The surface this nanobody covered, on a winged helix-turn-helix transcriptional regulator from Halorussus, was largely acidic. It combined a helical face bearing an exposed tryptophan and small hydrophobic side chains with two patches from earlier in the chain, each containing an aspartate next to a histidine.

Target sequence: MTDATKPITDHVLLDVLGDSPRTRILTVLIDHPDTEFDAERLADYAGVNADTVNVHVSELESWGVVNRSDDDIRTNKDSDAVEAFADAEWELTEYLASKEDVGEVDDDMNPINP

Starting nanobody: QVQLQESGGGLVQAGGSLRLSCAASGITIRGLYVAWYRQTPGKQRERIAIIMNVGSIKYVDSVKGRFTISRDDAKNTMYLQMNSLIPEDTAVYYCNLIDFQGGTYTNFWGRGTQVTVSS

In the starting complex, the binder's framework residues Tyr37 and Arg47 met the target's Glu94, and Arg47 also lay against Trp90 and Thr93. CDR2 stretched from that helix to the target's Asp10, Asp31 and His32, while CDR3 reached Asp10, Asp15, Leu96 and Ala97. Residues are numbered sequentially along each chain, not by an antibody scheme.

All structures and binding outcomes here were computed, and none was measured. Each step mutated the template, meaning the best design up to that point, and was compared with it.

## Step 1: Position 58

Mutating Lys58 to Val in CDR2 left predicted binding unchanged. Valine touched the target's Ala86 and Trp90, as lysine had, but the pose shifted. The binder's Arg47 traded its hydrogen bonds to Trp90 and Thr93 for a salt bridge with Glu91, Tyr33 bonded to the target's Glu89, and Asn53 lost its bond to Asp10. Gains and losses apparently balanced, and lysine stayed.

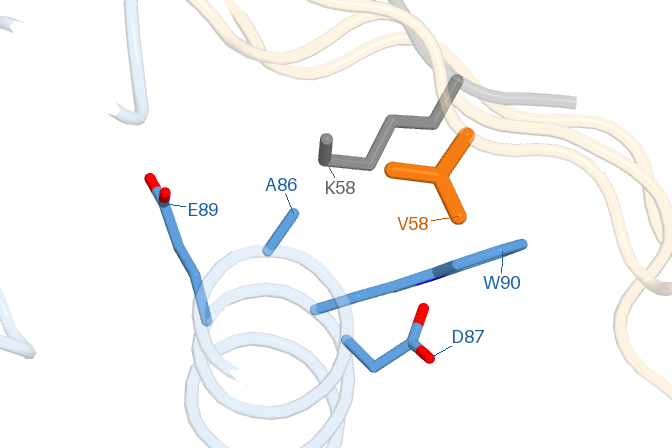
Lys58 to Val near the target's Ala86, Asp87, Glu89 and Trp90, with the old side chain gray, the new one orange and target residues blue. Each close-up shows one of several predicted models, with close polar atoms joined by dashes; some don't hold up in repeat predictions, and the text doesn't count them.

## Step 2: Positions 52 and 54

Met52 to Phe and Val54 to Gly, both in CDR2, were together computed to be favorable. Methionine had rested on the target's Glu89, and the aromatic ring reached Trp90 as well. Glycine gave up valine's packing against the target's Ile8, Asp31 and His32, but its backbone now hydrogen-bonded to Asp31 in addition to His32. The binder's Lys58 also gained a salt bridge with Asp87, and Phe100 met Val12. Both mutations entered the template, though this step could not divide the credit.

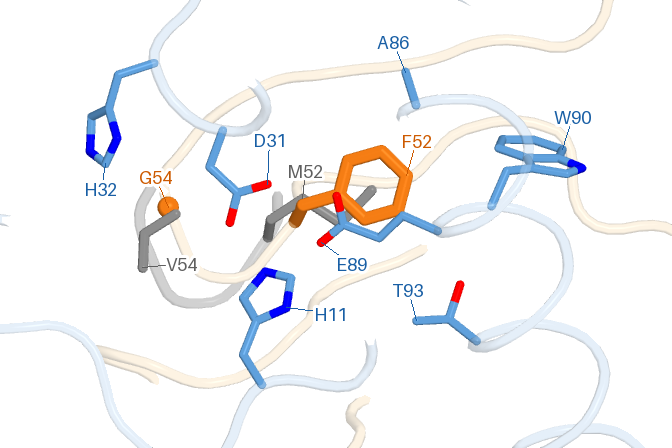
Met52 to Phe and Val54 to Gly, with the target's Asp31, His32, Glu89 and Trp90.

## Step 3: Position 102

Gly102 to Ala in CDR3 was neutral for predicted affinity. Both residues hydrogen-bonded to the target's Asp10 through the backbone, an interaction that needs no side chain. The template kept glycine.

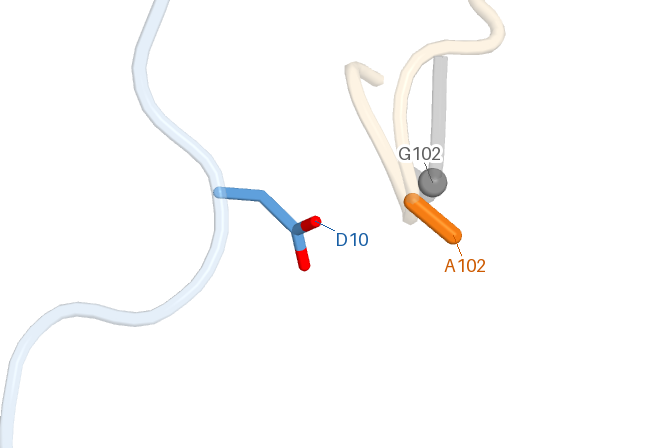
Gly102 to Ala beside the target's Asp10.

## Step 4: Position 100

With Phe100 to Asp in CDR3, predicted binding stayed about level. The ring had lain against the target's Asp10, His11, Val12 and Asp15, whereas aspartate lost that packing and put a negative charge near Asp15. Such a trade would normally look costly, so the ring may have contributed less than its contacts implied. The mutation was not kept.

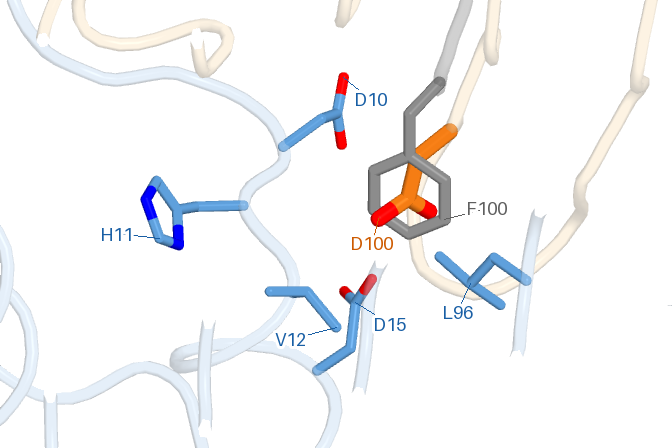
Phe100 to Asp among the target's Asp10, His11, Val12 and Asp15.

## Step 5: Positions 98 and 107

The CDR3 pair Ile98 to Arg and Asn107 to Asp was predicted to destabilize the complex severely. Isoleucine had covered the target's Thr93 and Ala97, and asparagine had hydrogen-bonded to the backbone of Leu96 and Ala97. The variant could not be placed reliably, so its contacts were unknown. Arginine may suit that small, mostly nonpolar patch poorly, and aspartate cannot donate a side-chain hydrogen bond to backbone carbonyls. Either could have been responsible, and both were dropped.

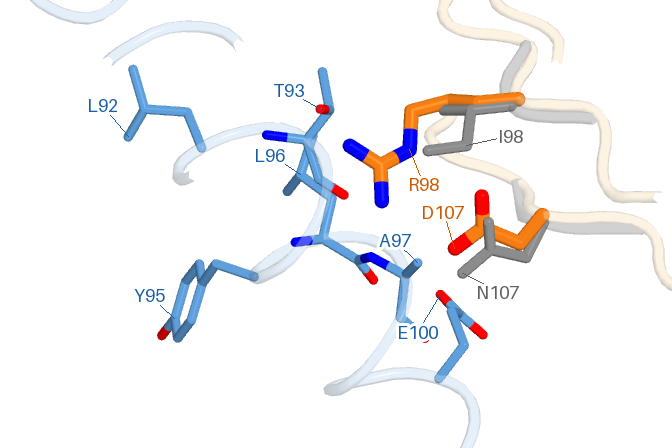
Ile98 to Arg and Asn107 to Asp, laid onto the template's pose near the target's Thr93, Leu96 and Ala97.

## Step 6: Position 102

Gly102 to Tyr made no appreciable difference to predicted binding. The backbone bond to the target's Asp10 persisted, and the ring found no partner. Together with the alanine result, this suggested that side chains here stay clear of the interface. Glycine remained.

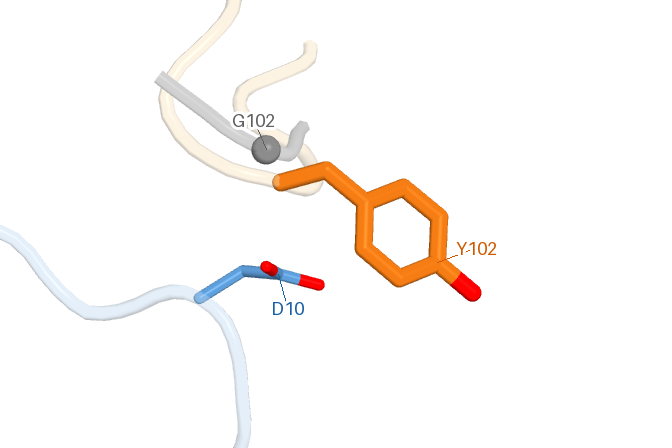
Gly102 to Tyr next to the target's Asp10.

## Step 7: Position 56

Predicted affinity fell with Ser56 to Thr in CDR2. Serine had nestled against the target's Asp31 and Pro33, with a main-chain hydrogen bond to the backbone of Asp31. The threonine variant gave no dependable pose, which left the cause uncertain, although a branch so close to the backbone might disturb that pairing. Serine was retained.

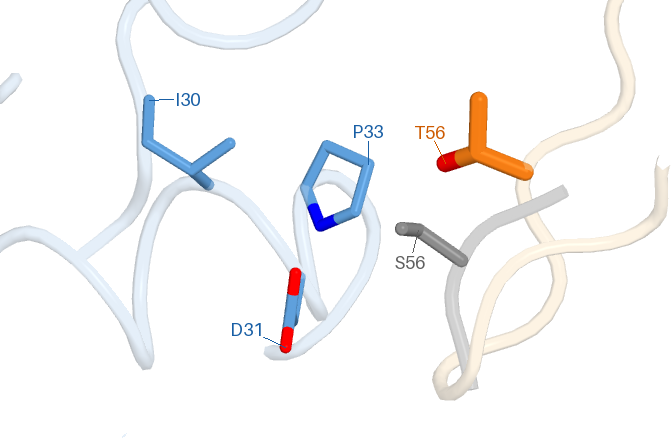
Ser56 to Thr with the target's Ile30, Asp31 and Pro33.

## Step 8: Position 58

Lys58 to Gln was neither superior nor inferior by the score. Glutamine gave up the salt bridge with the target's Asp87, hydrogen-bonded to the backbone of Ala86 and stayed against Trp90. A positive charge therefore seemed dispensable here, but the template kept it.

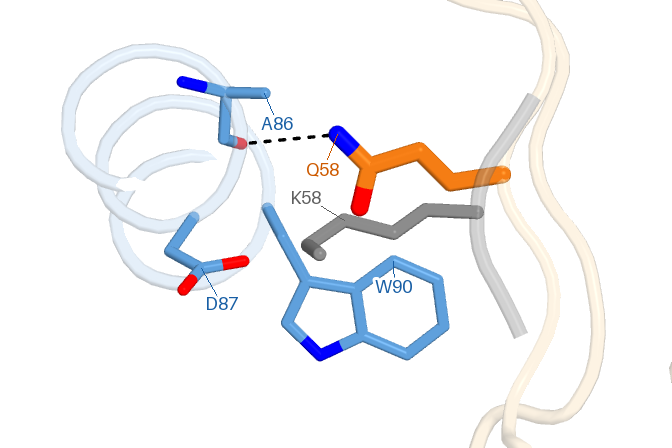
Lys58 to Gln near the target's Ala86, Asp87 and Trp90.

## Step 9: Position 105

Changing Tyr105 to Phe in CDR3 left predicted affinity where it was. The ring still leaned on the target's Leu96 and now touched Lys99, while the binder's Ser56 picked up a hydrogen bond to Asp31. The hydroxyl appeared to matter little in this template, which stayed as it was.

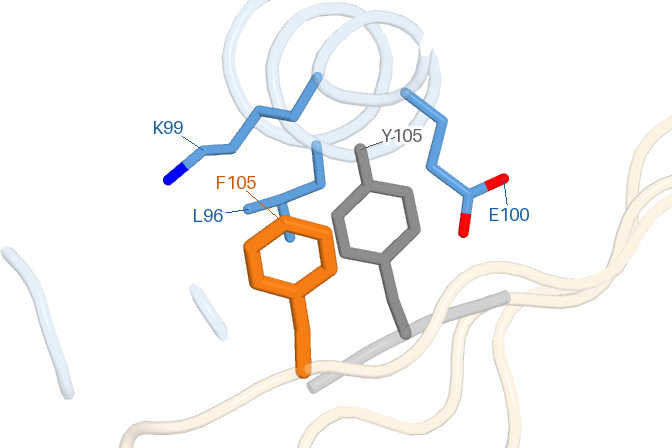
Tyr105 to Phe beside the target's Leu96, Lys99 and Glu100.

## Step 10: Position 55

Gly55 to Thr in CDR2 was computed to be neutral. Glycine had only grazed the target's Asp31, whereas threonine formed a backbone-to-backbone hydrogen bond with it. The neighboring Gly54, however, lost its bonds to Asp31 and His32. The loop seemed to have exchanged one attachment for another, and the mutation was set aside.

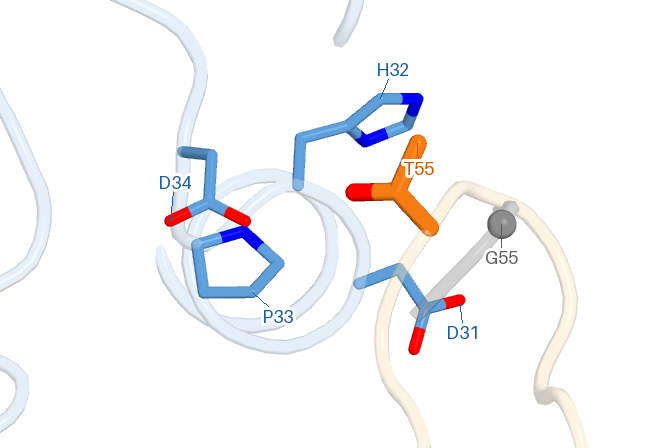
Gly55 to Thr along the target's Asp31, His32, Pro33 and Asp34.

## Step 11: Position 53

Asn53 to Leu in CDR2 improved predicted binding. Asparagine had made only glancing contact with the target's Thr9, Asp10, His11 and Asp31, and leucine was similarly loose against the last three. The contacts did not explain the gain. Leucine joined the template.

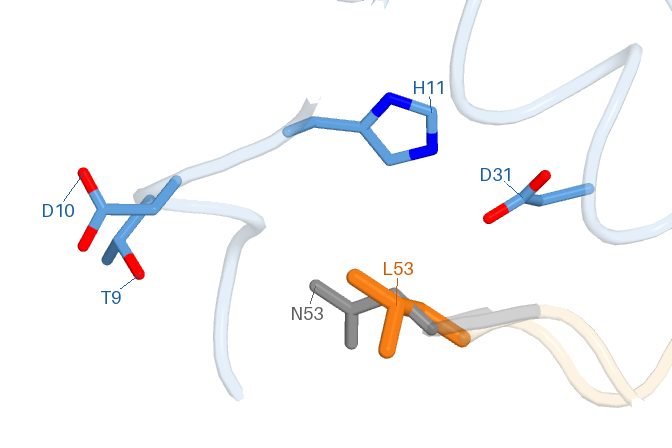
Asn53 to Leu among the target's Thr9, Asp10, His11 and Asp31.

## Step 12: Position 100

Predicted affinity rose with Phe100 to Val. The smaller side chain kept contact with the target's Asp10 and let go of Asp15, while the binder's Tyr33 in CDR1 settled against Glu89. Since aspartate had brought no gain in an earlier template, removing bulk was probably not the whole story: a compact, uncharged residue may fit best between these acidic groups. Valine was carried forward.

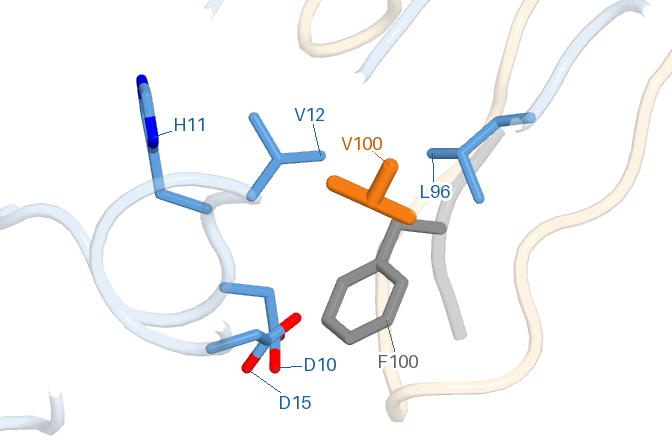
Phe100 to Val with the target's Asp10, His11, Val12 and Asp15.

## Step 13: Position 54

Gly54 to Val, a return to the starting residue, was computed to be strongly unfavorable. Valine regained its packing against the target's Ile8, Asp31 and His32, but the backbone bond to Asp31 vanished and the pose moved. The binder's Tyr33 left Glu89 for the backbone of Val12, Ser56 slid from Pro33 to Asp31, and Lys58 bonded to the backbone of Ala86.

Because step 10 had lost the Gly54 bonds without penalty, the likelier problem was that valine's bulk or backbone preferences changed how the loop sat. Glycine stayed, and this result suggested it had contributed in step 2.

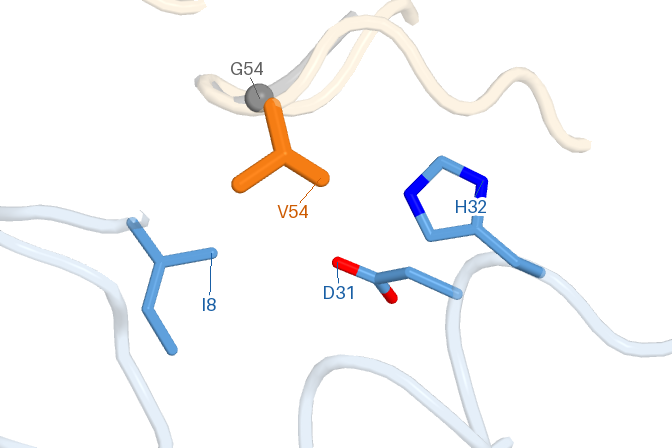
Gly54 to Val by the target's Ile8, Asp31 and His32, with the old binder laid onto the new pose.

## Step 14: Position 53

Leu53 to Val reduced predicted binding. Leucine had brushed the target's Asp10, His11 and Asp31, and the shorter valine no longer reached Asp10. Such faint contacts explained little, but hydrophobicity alone was evidently insufficient, and length or branching may have mattered. The template kept leucine.

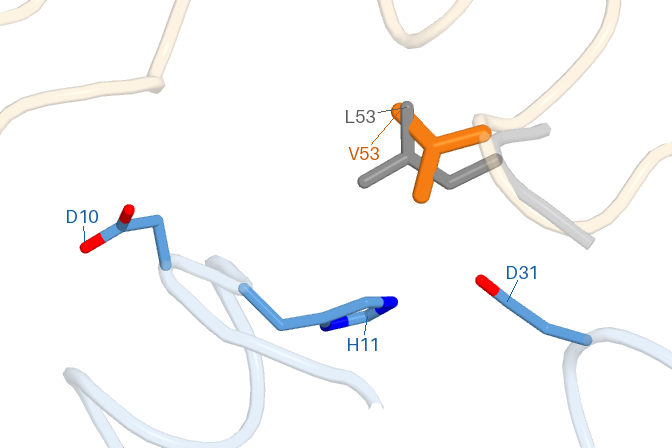
Leu53 to Val near the target's Asp10, His11 and Asp31.

## Step 15: Positions 103 and 105

A variant carrying Gly103 to Glu and Tyr105 to Ile in CDR3 was inferior by the score. Glycine had skimmed the target's Asp10, and glutamate found no lasting contact. Isoleucine still touched Leu96 but could not replace tyrosine's hydrogen bond to Asp15, and the binder's Tyr33 lost its packing against Glu89. Phenylalanine had been tolerated earlier without a hydroxyl, so the missing ring or the added charge near an acidic surface seemed the likelier cause. Neither mutation was tested alone or kept.

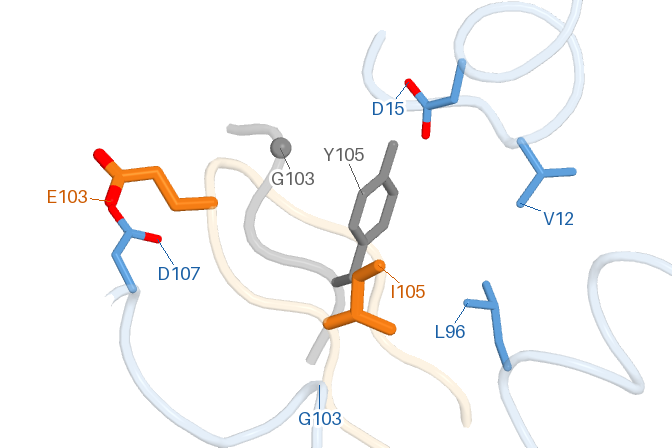
The binder's Gly103 to Glu and Tyr105 to Ile, with the target's Val12, Asp15 and Leu96.

## Step 16: Positions 52 and 58

Combining Phe52 to Tyr with Lys58 to Tyr in CDR2 made predicted affinity fall sharply. Tyr52 hydrogen-bonded to the backbone of the target's Ala86 and still touched Glu89, but left Trp90. Tyr58 lost lysine's salt bridges with Glu83 and Asp87 and was scarcely in contact with Trp90. As the pose shifted, the binder's Arg47 lost its hydrogen bonds to Trp90 and Thr93, while Tyr105 gained contacts with Val12, Thr93 and Ala97.

Uncharged residues had been tolerated at 58 before, so a loosened hold around Trp90 was a more plausible cause than charge loss alone. The blame could not be assigned to either tyrosine, and both were discarded.

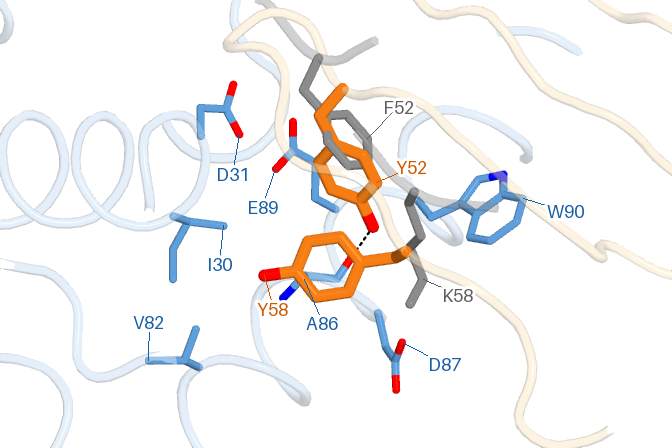
Phe52 to Tyr and Lys58 to Tyr around the target's Ala86, Asp87, Glu89 and Trp90.

## Step 17: Position 56

Ser56 to Asn was predicted to stabilize the complex. In this template, serine had simply rested on the target's Pro33. Asparagine kept that contact, hydrogen-bonded to the backbone of Ile30, and lay against Asp31 with a bond between their main chains. The binder's Leu53 also gained a backbone bond to Asp31, Phe52 reached Ala86, and Arg47 bonded to the backbone of Thr93. Asparagine probably suited the site because it offers a longer polar reach without threonine's early branch. It entered the template.

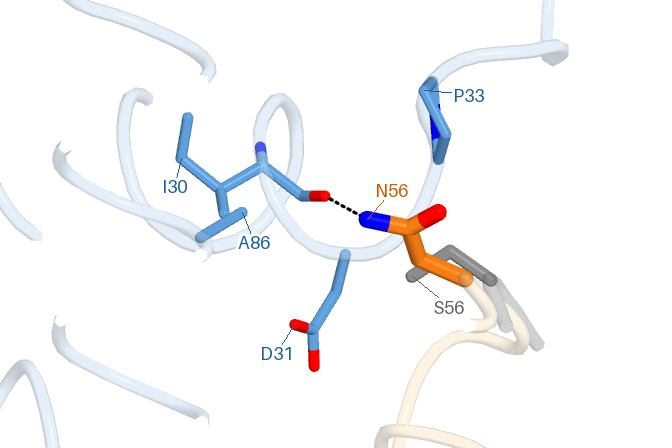
Ser56 to Asn with the target's Ile30, Asp31, Pro33 and Ala86.

## The resulting design

The best design overall carried Met52 to Phe, Asn53 to Leu, Val54 to Gly, Ser56 to Asn and Phe100 to Val. It was far superior to the starting nanobody by the score, and its interface was modelled with confidence.

Final nanobody: QVQLQESGGGLVQAGGSLRLSCAASGITIRGLYVAWYRQTPGKQRERIAIIFLGGNIKYVDSVKGRFTISRDDAKNTMYLQMNSLIPEDTAVYYCNLIDVQGGTYTNFWGRGTQVTVSS

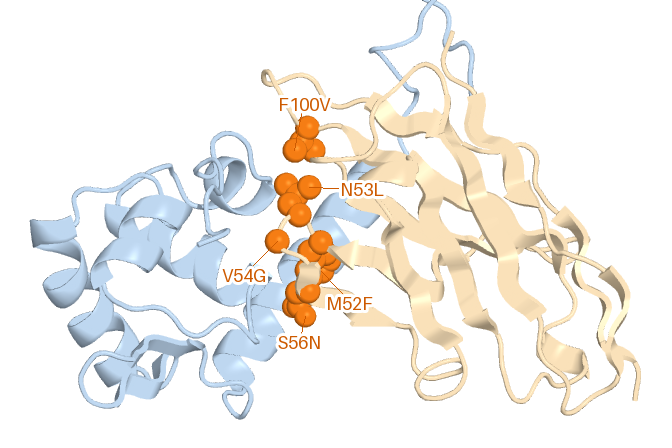
The final complex, with the target pale blue, the binder pale orange and the side chains that differ from the start as orange spheres.

## What this target wants

The predictions favored a binder that surrounded the target's Trp90, here with Arg47, Ile50, Phe52, Lys58 and Val60. Polar partners flanked that core: the binder's Tyr37 and Arg47 met Glu94, and Tyr33 met Glu89. Apart from 52 and 58, these positions were never varied, so their roles rested on the structures alone. Lysine at 58 complemented the target's Glu83 and Asp87, though valine and glutamine had done as well in earlier templates.

Against the target's Ile30 to Pro33, the predictions favored close backbone contact from CDR2, with glycine at 54 and asparagine at 56. Leucine was preferred at 53, where it finally lay against the target's His11. In CDR3, they favored compact valine at 100 beside the target's Asp10, and the best design retained Ile98 and Asn107 near Ala97 and an aromatic ring at 105 against Leu96. Position 102 accepted small and large side chains alike.

The single mutations to avoid, by these predictions, were valine at 53, threonine at 56 and especially valine at 54. The unfavorable pairs were Arg98 with Asp107, Glu103 with Ile105, and Tyr52 with Tyr58.